# Fitting a minibinder to the strands and loops of a thioesterase

Let us begin with the surface the binder covered. On this thioesterase from unclassified Ignavibacteria, it was a patch of strands and adjoining loops, where methionine, valine, leucine and isoleucine lay among polar side chains, including a histidine and a lysine.

The target sequence, possibly one domain of the protein: MRVDEVLLSSKTNPLFIEVPLLVNTYDIDVAGHVNNIVYVRWLEDMRNILFMQIYPMEKLLESNHHLVVVSSEIKYRKQIKLFDKPVGKMFVQSYSHGMFVLKAEIKIEDYLAFIATQKCVLLNLNENIMFTGNINDLVERD

The starting minibinder, 82 residues long: GFDELFELVDELNKAPESELEEIVEEIIEAIKEMKENGEDKEEDEDGMTLQDIIDLALAVLFARSYNSGDFSAMQLLIAFLQ

Backbone model:
Amino acid sequence: MRVDEVLLSSKTNPLFIEVPLLVNTYDIDVAGHVNNIVYVRWLEDMRNILFMQIYPMEKLLESNHHLVVVSSEIKYRKQIKLFDKPVGKMFVQSYSHGMFVLKAEIKIEDYLAFIATQKCVLLNLNENIMFTGNINDLVERD
Amino acid sequence: GFDELFELVDELNKAPESELEEIVEEIIEAIKEMKENGEDKEEDEDGMTLQDIIDLALAVLFARSYNSGDFSAMQLLIAFLQ
Repeated sequence: MRVDEVLLSSKTNPLFIEVPLLVNTYDIDVAGHVNNIVYVRWLEDMRNILFMQIYPMEKLLESNHHLVVVSSEIKYRKQIKLFDKPVGKMFVQSYSHGMFVLKAEIKIEDYLAFIATQKCVLLNLNENIMFTGNINDLVERD
Repeated sequence: GFDELFELVDELNKAPESELEEIVEEIIEAIKEMKENGEDKEEDEDGMTLQDIIDLALAVLFARSYNSGDFSAMQLLIAFLQ
């Protein structure tokens, strides 16, 4: 069974997260809004949570696997302020030829504040290769 | 086309380190042919673009060169892309 068939076998996406994001006082610039670089950190936080569902972090580190972002498309739609309660969503849209296409949104209540697409690969730095195999071979099931 | 490039990237990911520059030269020629034929603006069946394949090739070359520190094959591809 091919990995992309597992991830894309239905219209539902099995790999999905929705999490509250913390706005810290040091995230705020002098204009009172979240600095744009903080959104990139939030993307990394969401990627980490998302990929824990695919591959346990301890096993990833033990086998020297590294998730590398090879491209990003980012759209800033609405500024976020200190007392806002942003919620982040991220999911795997596709996996093909070793490339994960991740889609992310950040909302404040009903307002869409941030949209991103990140294309990522998994490097195996013990074997010095890019992982292109079946993602299920990396996942341990209880 | 796309199929040829994906096969070359897969070969790049498996071949001995001594063969990497030769495979990169083949990738460069395949890219040139795609551009000459107008295929460089298309997507494959999975929505992959030529830039996506180039990004994959660079990622493979980084992984292949990581421990030796010999980035000659990667530098060859980067020079072509400039």

Every structure and binding outcome here was computed, and none was measured.

In the starting model, the binder's first helix set F6 against target H97 and N13 against target I129 and M130. From a binder loop, D46 reached target S96 and M48 reached target M99. The third helix supplied the rest, from a salt bridge between binder D52 and target K119 to a hydrogen bond between binder N67 and target N128.

A script chose the swaps. Each trial was built on, and compared with, the best design so far, which I will call the parent.

## 1. D44A

The prediction for D44A was little or no change in affinity. Binder D44 sat in a loop and only grazed target H97, and alanine made no lasting contact, so there was probably little to lose. Contacts gained elsewhere, such as binder M48 with target H97, brought no evident benefit. The starting design remained the parent.

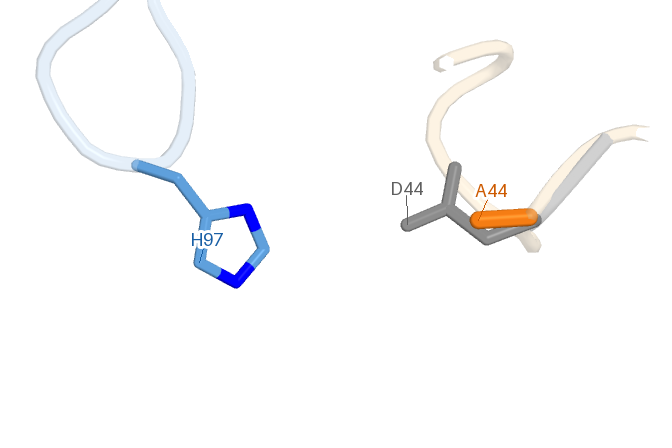
D44A beside target H97, with the old side chain in gray, the new one in orange and the target in blue. Only one of the repeated predictions is pictured each time, with dashes for its possible hydrogen bonds; the description keeps to bonds found in a majority of the models.

## 2. L56V

L56V in the binder was predicted to weaken binding greatly. On the third helix, leucine and valine both lay against target M99 and M130, so the contacts alone did not explain the loss. Perhaps the shorter, beta-branched valine filled the space less well or suited the helix less. The swap was dropped.

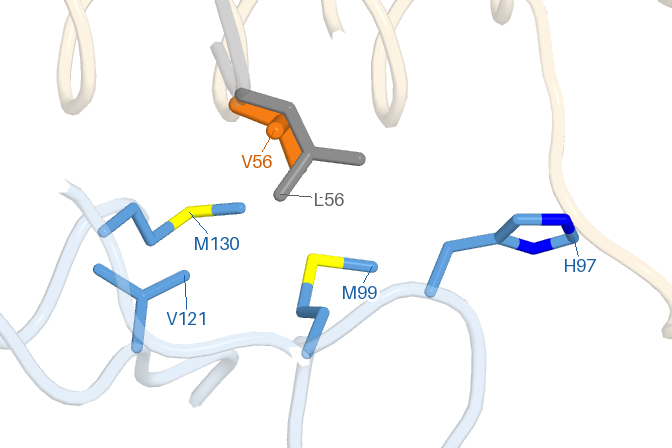
L56V with target H97, M99, V121 and M130.

## 3. N13M

The N13M form was expected to grip the target far less tightly, and was set aside. Binder N13 had rested against target I129 and M130 while hydrogen bonding to the M130 backbone. With methionine, the binder could not be placed reliably. A methionine side chain cannot supply that bond, which may explain why a greasier residue failed beside greasy neighbours.

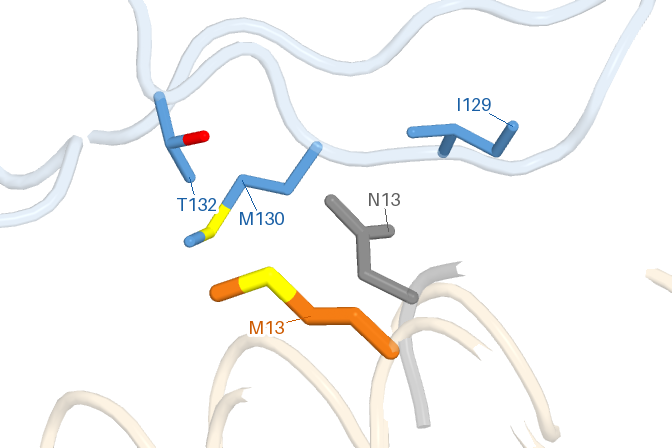
N13M with target I129, M130 and T132.

## 4. D52E

As a variant of the parent, D52E was a much weaker predicted binder. Aspartate had touched target M99 and paired with target K119, whereas glutamate held neither. Binder D55 took over the salt bridge, while binder D46 lost target S96. The charge was the same, so side-chain length apparently mattered. D52 stayed.

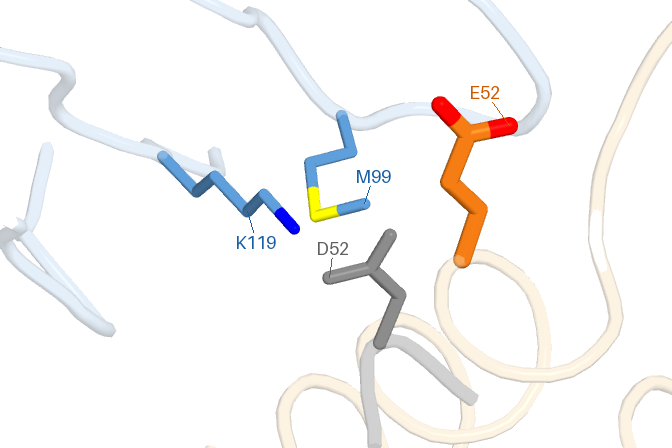
D52E with target M99 and K119.

## 5. F6T, D46S, M48S, F62G

Carrying F6T, D46S, M48S and F62G, the binder was severely impaired in modelled binding. The original residues had met target H97, S96, M99 and L123, respectively, and the variant had no dependable placement. Every side chain shrank, plausibly removing support across the interface, but no single swap could be blamed. None was kept.

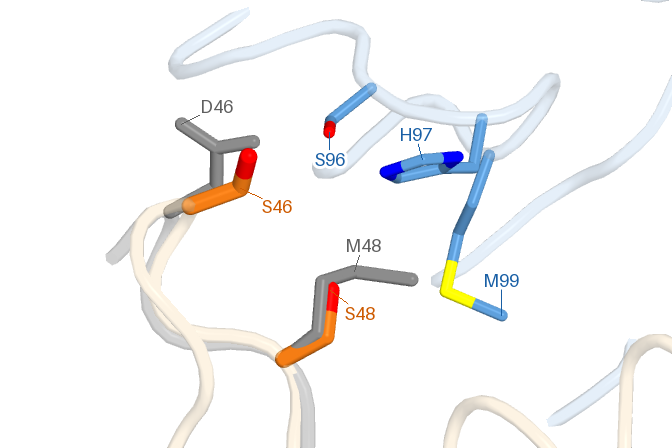
D46S and M48S, laid onto the parent's pose, with target S96, H97 and M99.

## 6. D52Q, D55Y, F62I, R64N

D52Q, D55Y, F62I and R64N were flagged for a large predicted affinity loss. These third-helix positions had spanned the target from V70 and K119 to L123 and N128, and their new contacts were uncertain. Neutral glutamine could not preserve the salt bridge to K119, one possible cause among several. The parent stood.

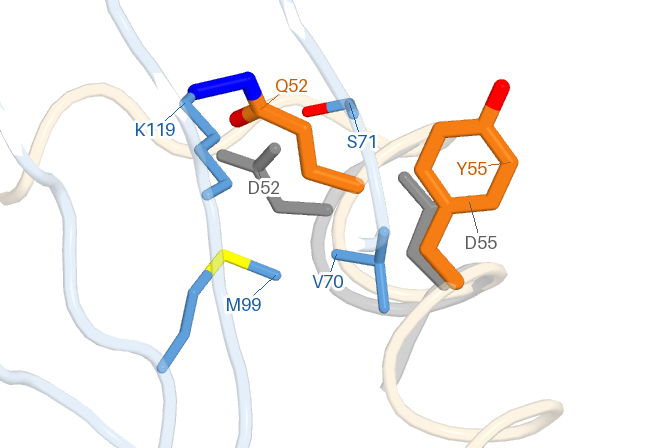
D52Q and D55Y with target V70, S71, M99 and K119.

## 7. L56R

L56R in the binder sharply weakened computed binding and was discarded. Leucine had nestled against target M99 and M130, while arginine left the binder without a convincing position. The likely difficulty was putting a long, charged side chain where nonpolar neighbours could not replace the water it had to shed.

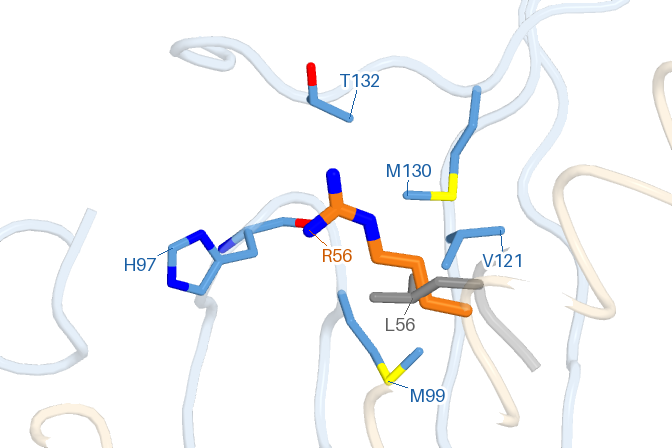
L56R with target H97, M99, V121, M130 and T132.

## 8. F6N

The F6N form was predicted to hold the target much less tightly. Phenylalanine on the first helix had leaned on target H97, which asparagine scarcely reached. Binder D46 also moved its hydrogen bond from target S96 to H97. That rearrangement seemingly could not replace the broad face of an aromatic ring, and F6 stayed.

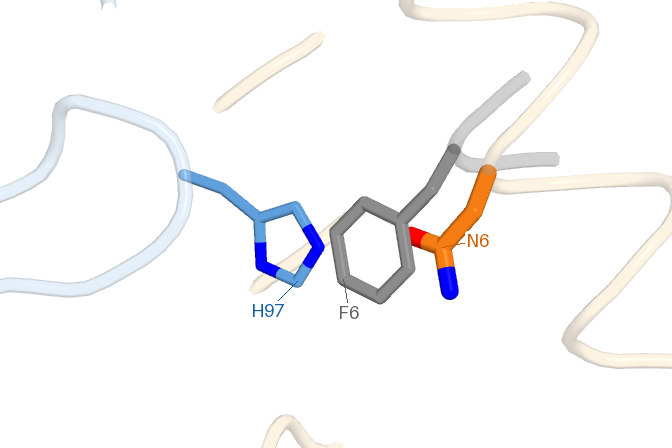
F6N beside target H97.

## 9. M48L, A63H, R64H, Y66H

The variant with M48L, A63H, R64H and Y66H was a far weaker predicted binder than the parent, and went no further. Binder M48 had met target M99, and the other positions had lined target L123, L125, N128 and I129. No trustworthy arrangement emerged. Histidine may have crowded the space around position 63, though that swap was not tested alone.

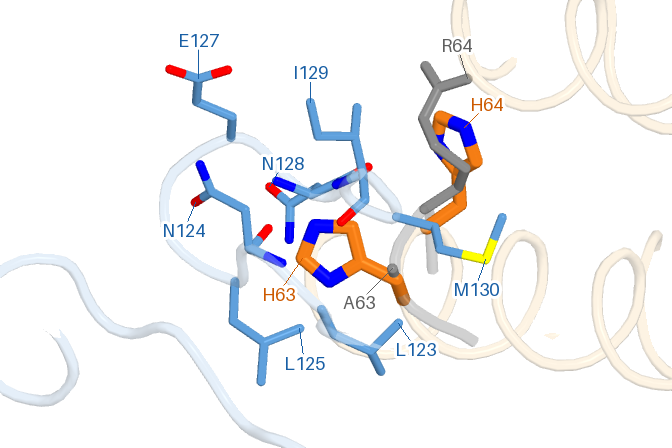
A63H and R64H, laid onto the parent's pose, with target residues including L123, L125, N128 and I129.

## 10. R64K

Carrying R64K, the binder improved on the parent in predicted binding. On the third helix, arginine had hydrogen bonded to the backbone of target N128 and lain against target I129. Lysine rested against N128 instead. It kept the positive charge with a smaller tip, which may have fitted more easily, but the contacts gave no clear reason for the gain. This design became the parent.

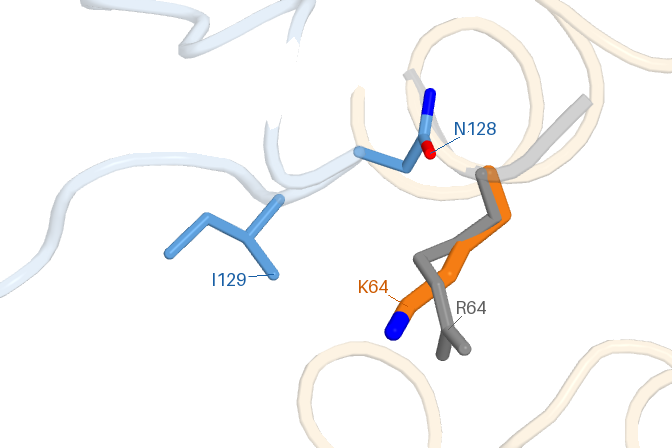
R64K with target N128 and I129.

## 11. L56Y, A59Y, Y66S, N67E

The prediction for L56Y, A59Y, Y66S and N67E was a large affinity loss. Binder L56 had met target M99 and M130, with binder A59 just brushing target V70, V121, L123 and M130. The variant could not be positioned with confidence. The tyrosines may have overfilled this area, while the other swaps put contacts with target L125 and N128 at risk. All were dropped.

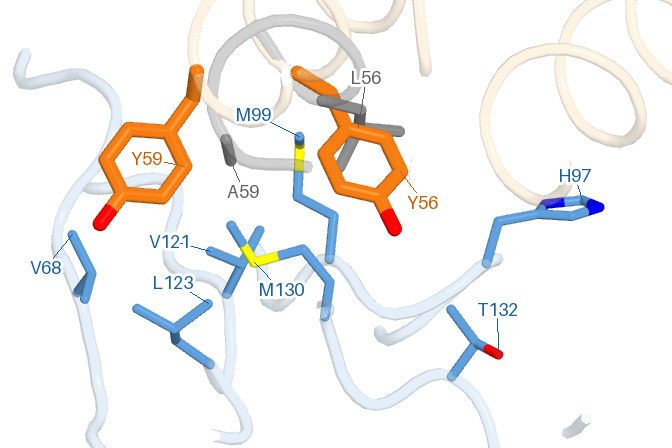
L56Y and A59Y with target residues including M99, V121, L123 and M130.

## 12. Q51R, D55L, V60A, A63V

Q51R, D55L, V60A and A63V together strengthened predicted binding. All lay on the third helix. Binder Q51 had lacked a steady partner, but arginine hydrogen bonded to target S71, despite nearing the like charge of target K119. Leucine at 55 offered target V70 a nonpolar neighbour in place of an acid. Valine at 63 kept alanine's contacts with target L123, N128 and I129, including the backbone hydrogen bond to N128.

Meanwhile, alanine at 60 largely let go of target M130, binder K64 stopped resting against target N128, and binder L56 gained target H97. Better nonpolar matching and the new hydrogen bond plausibly outweighed the losses, but the credit belonged to the set. It joined R64K in the new parent.

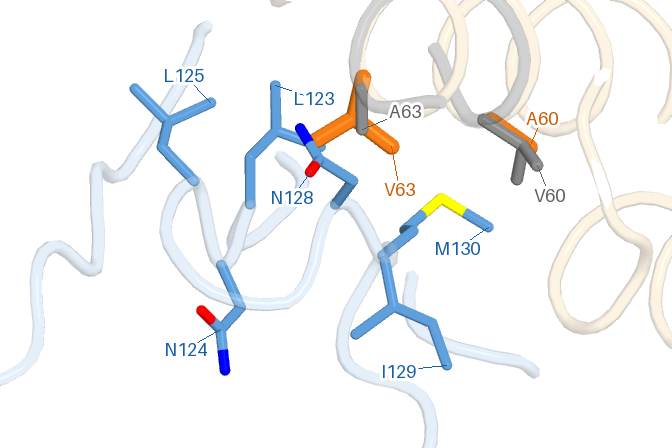
A63V and V60A with target residues including L123, N128, I129 and M130.

## 13. D44N, R51Q, L55Y, V63N

The form with D44N, R51Q, L55Y and V63N was expected to grip far less tightly. Binder Y55 reached target S71 as well as V70, and binder N63 added hydrogen bonds to the backbone of target N124 and I129. However, position 51 lost its bond to S71, and binder N13, F62 and Y66 lost their packing against target I129, L123 and L125, respectively. The added polar contacts apparently did not compensate. The parent was retained.

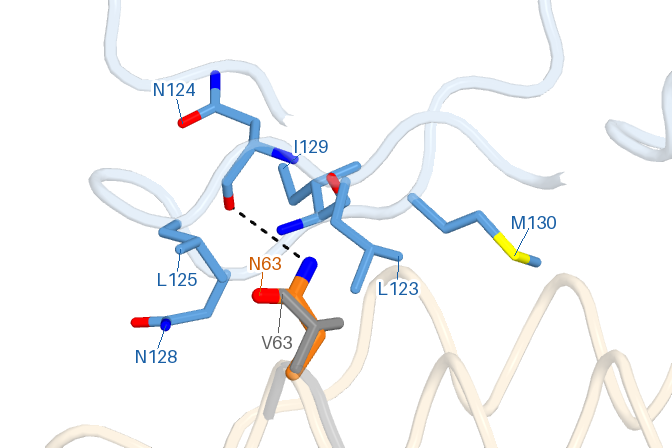
V63N with target residues including L123, N124, N128 and I129.

## 14. F6E, N13L, L56F, N67D

As a variant of the parent, the design with F6E, N13L, L56F and N67D was a much weaker computed binder, and was rejected. Its placement was unresolved. It gave up both the ring beside target H97 and the amide bonded to target M130, echoing earlier costly swaps. Those changes obscured whether phenylalanine at 56 or aspartate at 67 was tolerable.

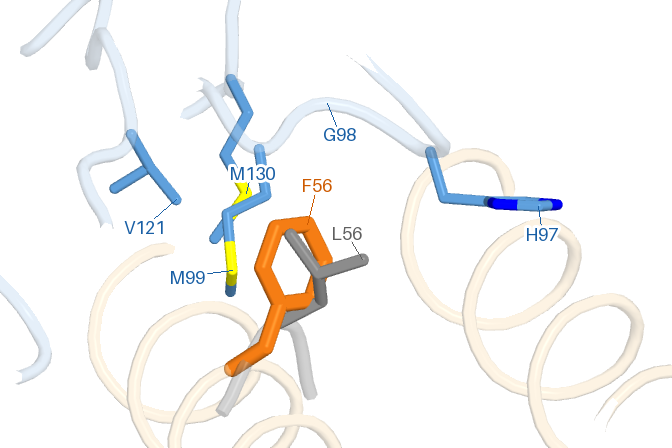
L56F with target H97, G98, M99, V121 and M130.

## 15. F6A, N13F, D44S, R51Q

Carrying F6A, N13F, D44S and R51Q, the binder was heavily impaired in predicted binding. No reliable complex emerged. Again the first helix lost the side chains that had met target H97 and M130, and the arginine bonded to target S71 went too. Any of these could have contributed, and the parent stayed.

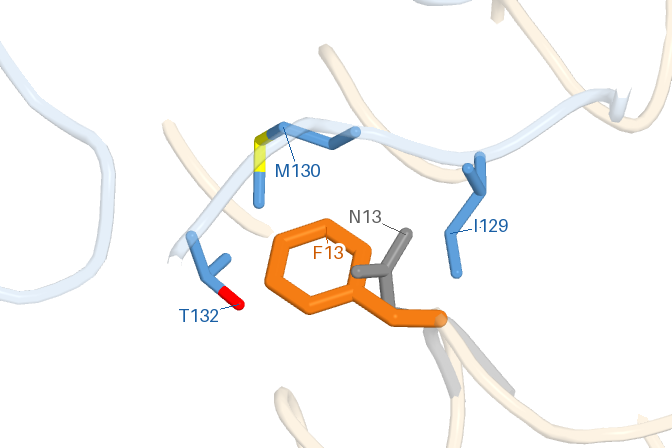
N13F, laid onto the parent's pose, with target I129, M130 and T132.

## 16. F6Y

For F6Y, the forecast was roughly unchanged affinity. Tyrosine lay against target H97 as phenylalanine had. Set beside F6N, this suggested that the ring was the useful feature, with the hydroxyl adding little. The parent kept phenylalanine.

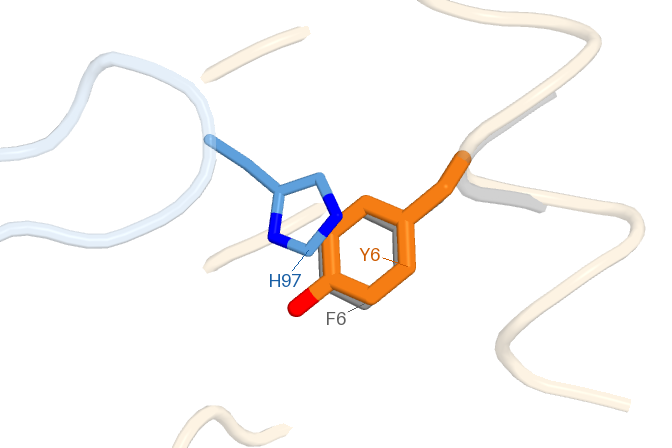
F6Y beside target H97.

## 17. D52L

D52L in the binder was predicted to weaken binding greatly. Leucine still touched target M99 and K119, but the salt bridge vanished, as did the hydrogen bond from binder R51 to target S71. Recall that glutamate had kept the charge and lost the fit. Leucine did roughly the reverse, so the position seemed to need both. Aspartate stayed.

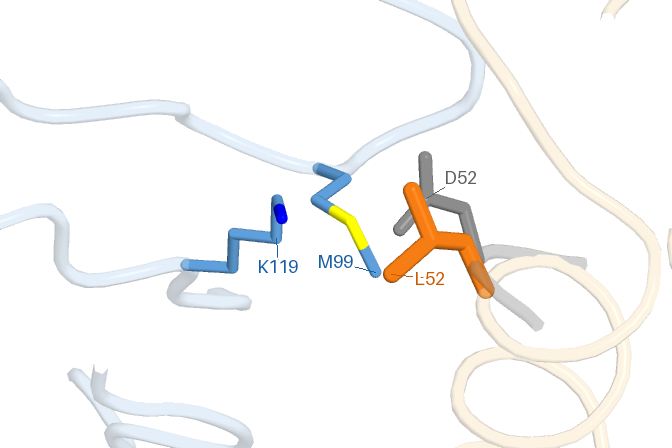
D52L with target M99 and K119.

## 18. F62Q

The F62Q form was modelled as gripping less tightly, and was not kept. Phenylalanine on the third helix had covered target L123, whereas glutamine found no lasting partner. Binder V63 also lost its backbone hydrogen bond to target N128, suggesting that the nonpolar contact helped seat this stretch of helix.

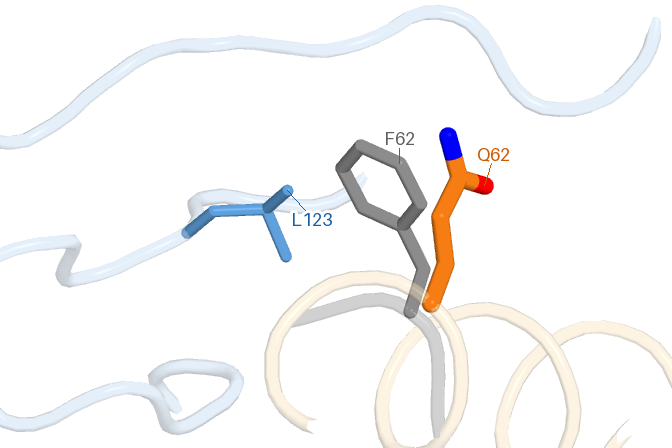
F62Q beside target L123.

## 19. N67K

As a variant of the parent, N67K was predicted to bind about equally well. Asparagine on the third helix had hydrogen bonded to target N128. Lysine lay along N128 and bonded to the backbone of target L125, apparently an even trade. The parent was unchanged.

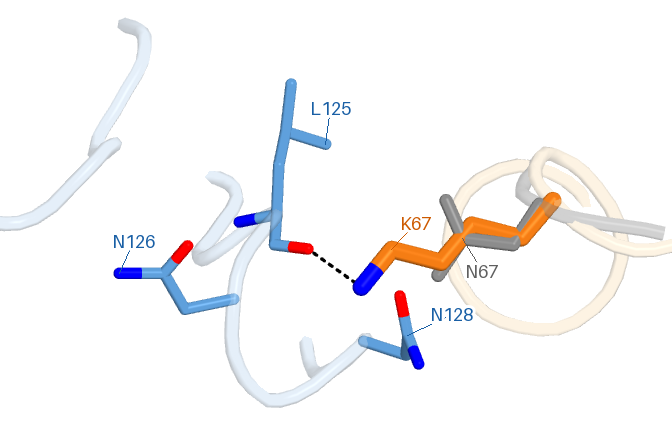
N67K with target L125, N126 and N128.

## What this target wants from a binder

The best design came from trial 12. It carried Q51R, D55L, V60A, A63V and R64K, had a confidently modelled interface, and was predicted to bind better than the start. In its final model, binder K64 hydrogen bonded to the backbone of target N128, as arginine once had.

Its sequence: GFDELFELVDELNKAPESELEEIVEEIIEAIKEMKENGEDKEEDEDGMTLRDIILLALAALFVKSYNSGDFSAMQLLIAFLQ

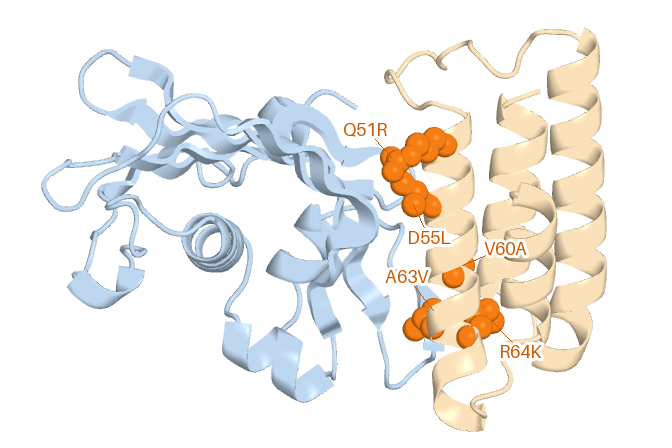
The whole final complex, with the target in pale blue, the binder in pale orange and side chains that differ from the start as orange spheres.

So what should you take away? The clearest preferences came from single swaps. The predictions favored aspartate at binder position 52 for target K119, and leucine at 56 for target M99 and M130. On the first helix, they favored an aromatic ring at 6 against target H97 and asparagine at 13 for the backbone of target M130. Phenylalanine at 62 was preferred to glutamine against target L123.

Arginine at 51, leucine at 55, alanine at 60 and valine at 63 were favored as a group, facing target S71, V70, M130 and the stretch from L123 to I129. Lysine was preferred to arginine at 64, while binder positions 44 and 67 each tolerated the single swap tried.

The predictions argued against lengthening or neutralizing the binder's D52, shortening or charging L56, removing the ring at 6, and making N13 nonpolar. Less certainly, because those swaps came in groups, they discouraged bulky rings at 59 and 63. Above all, they favored closely fitted nonpolar side chains, flanked by polar ones with just the reach to meet their partners.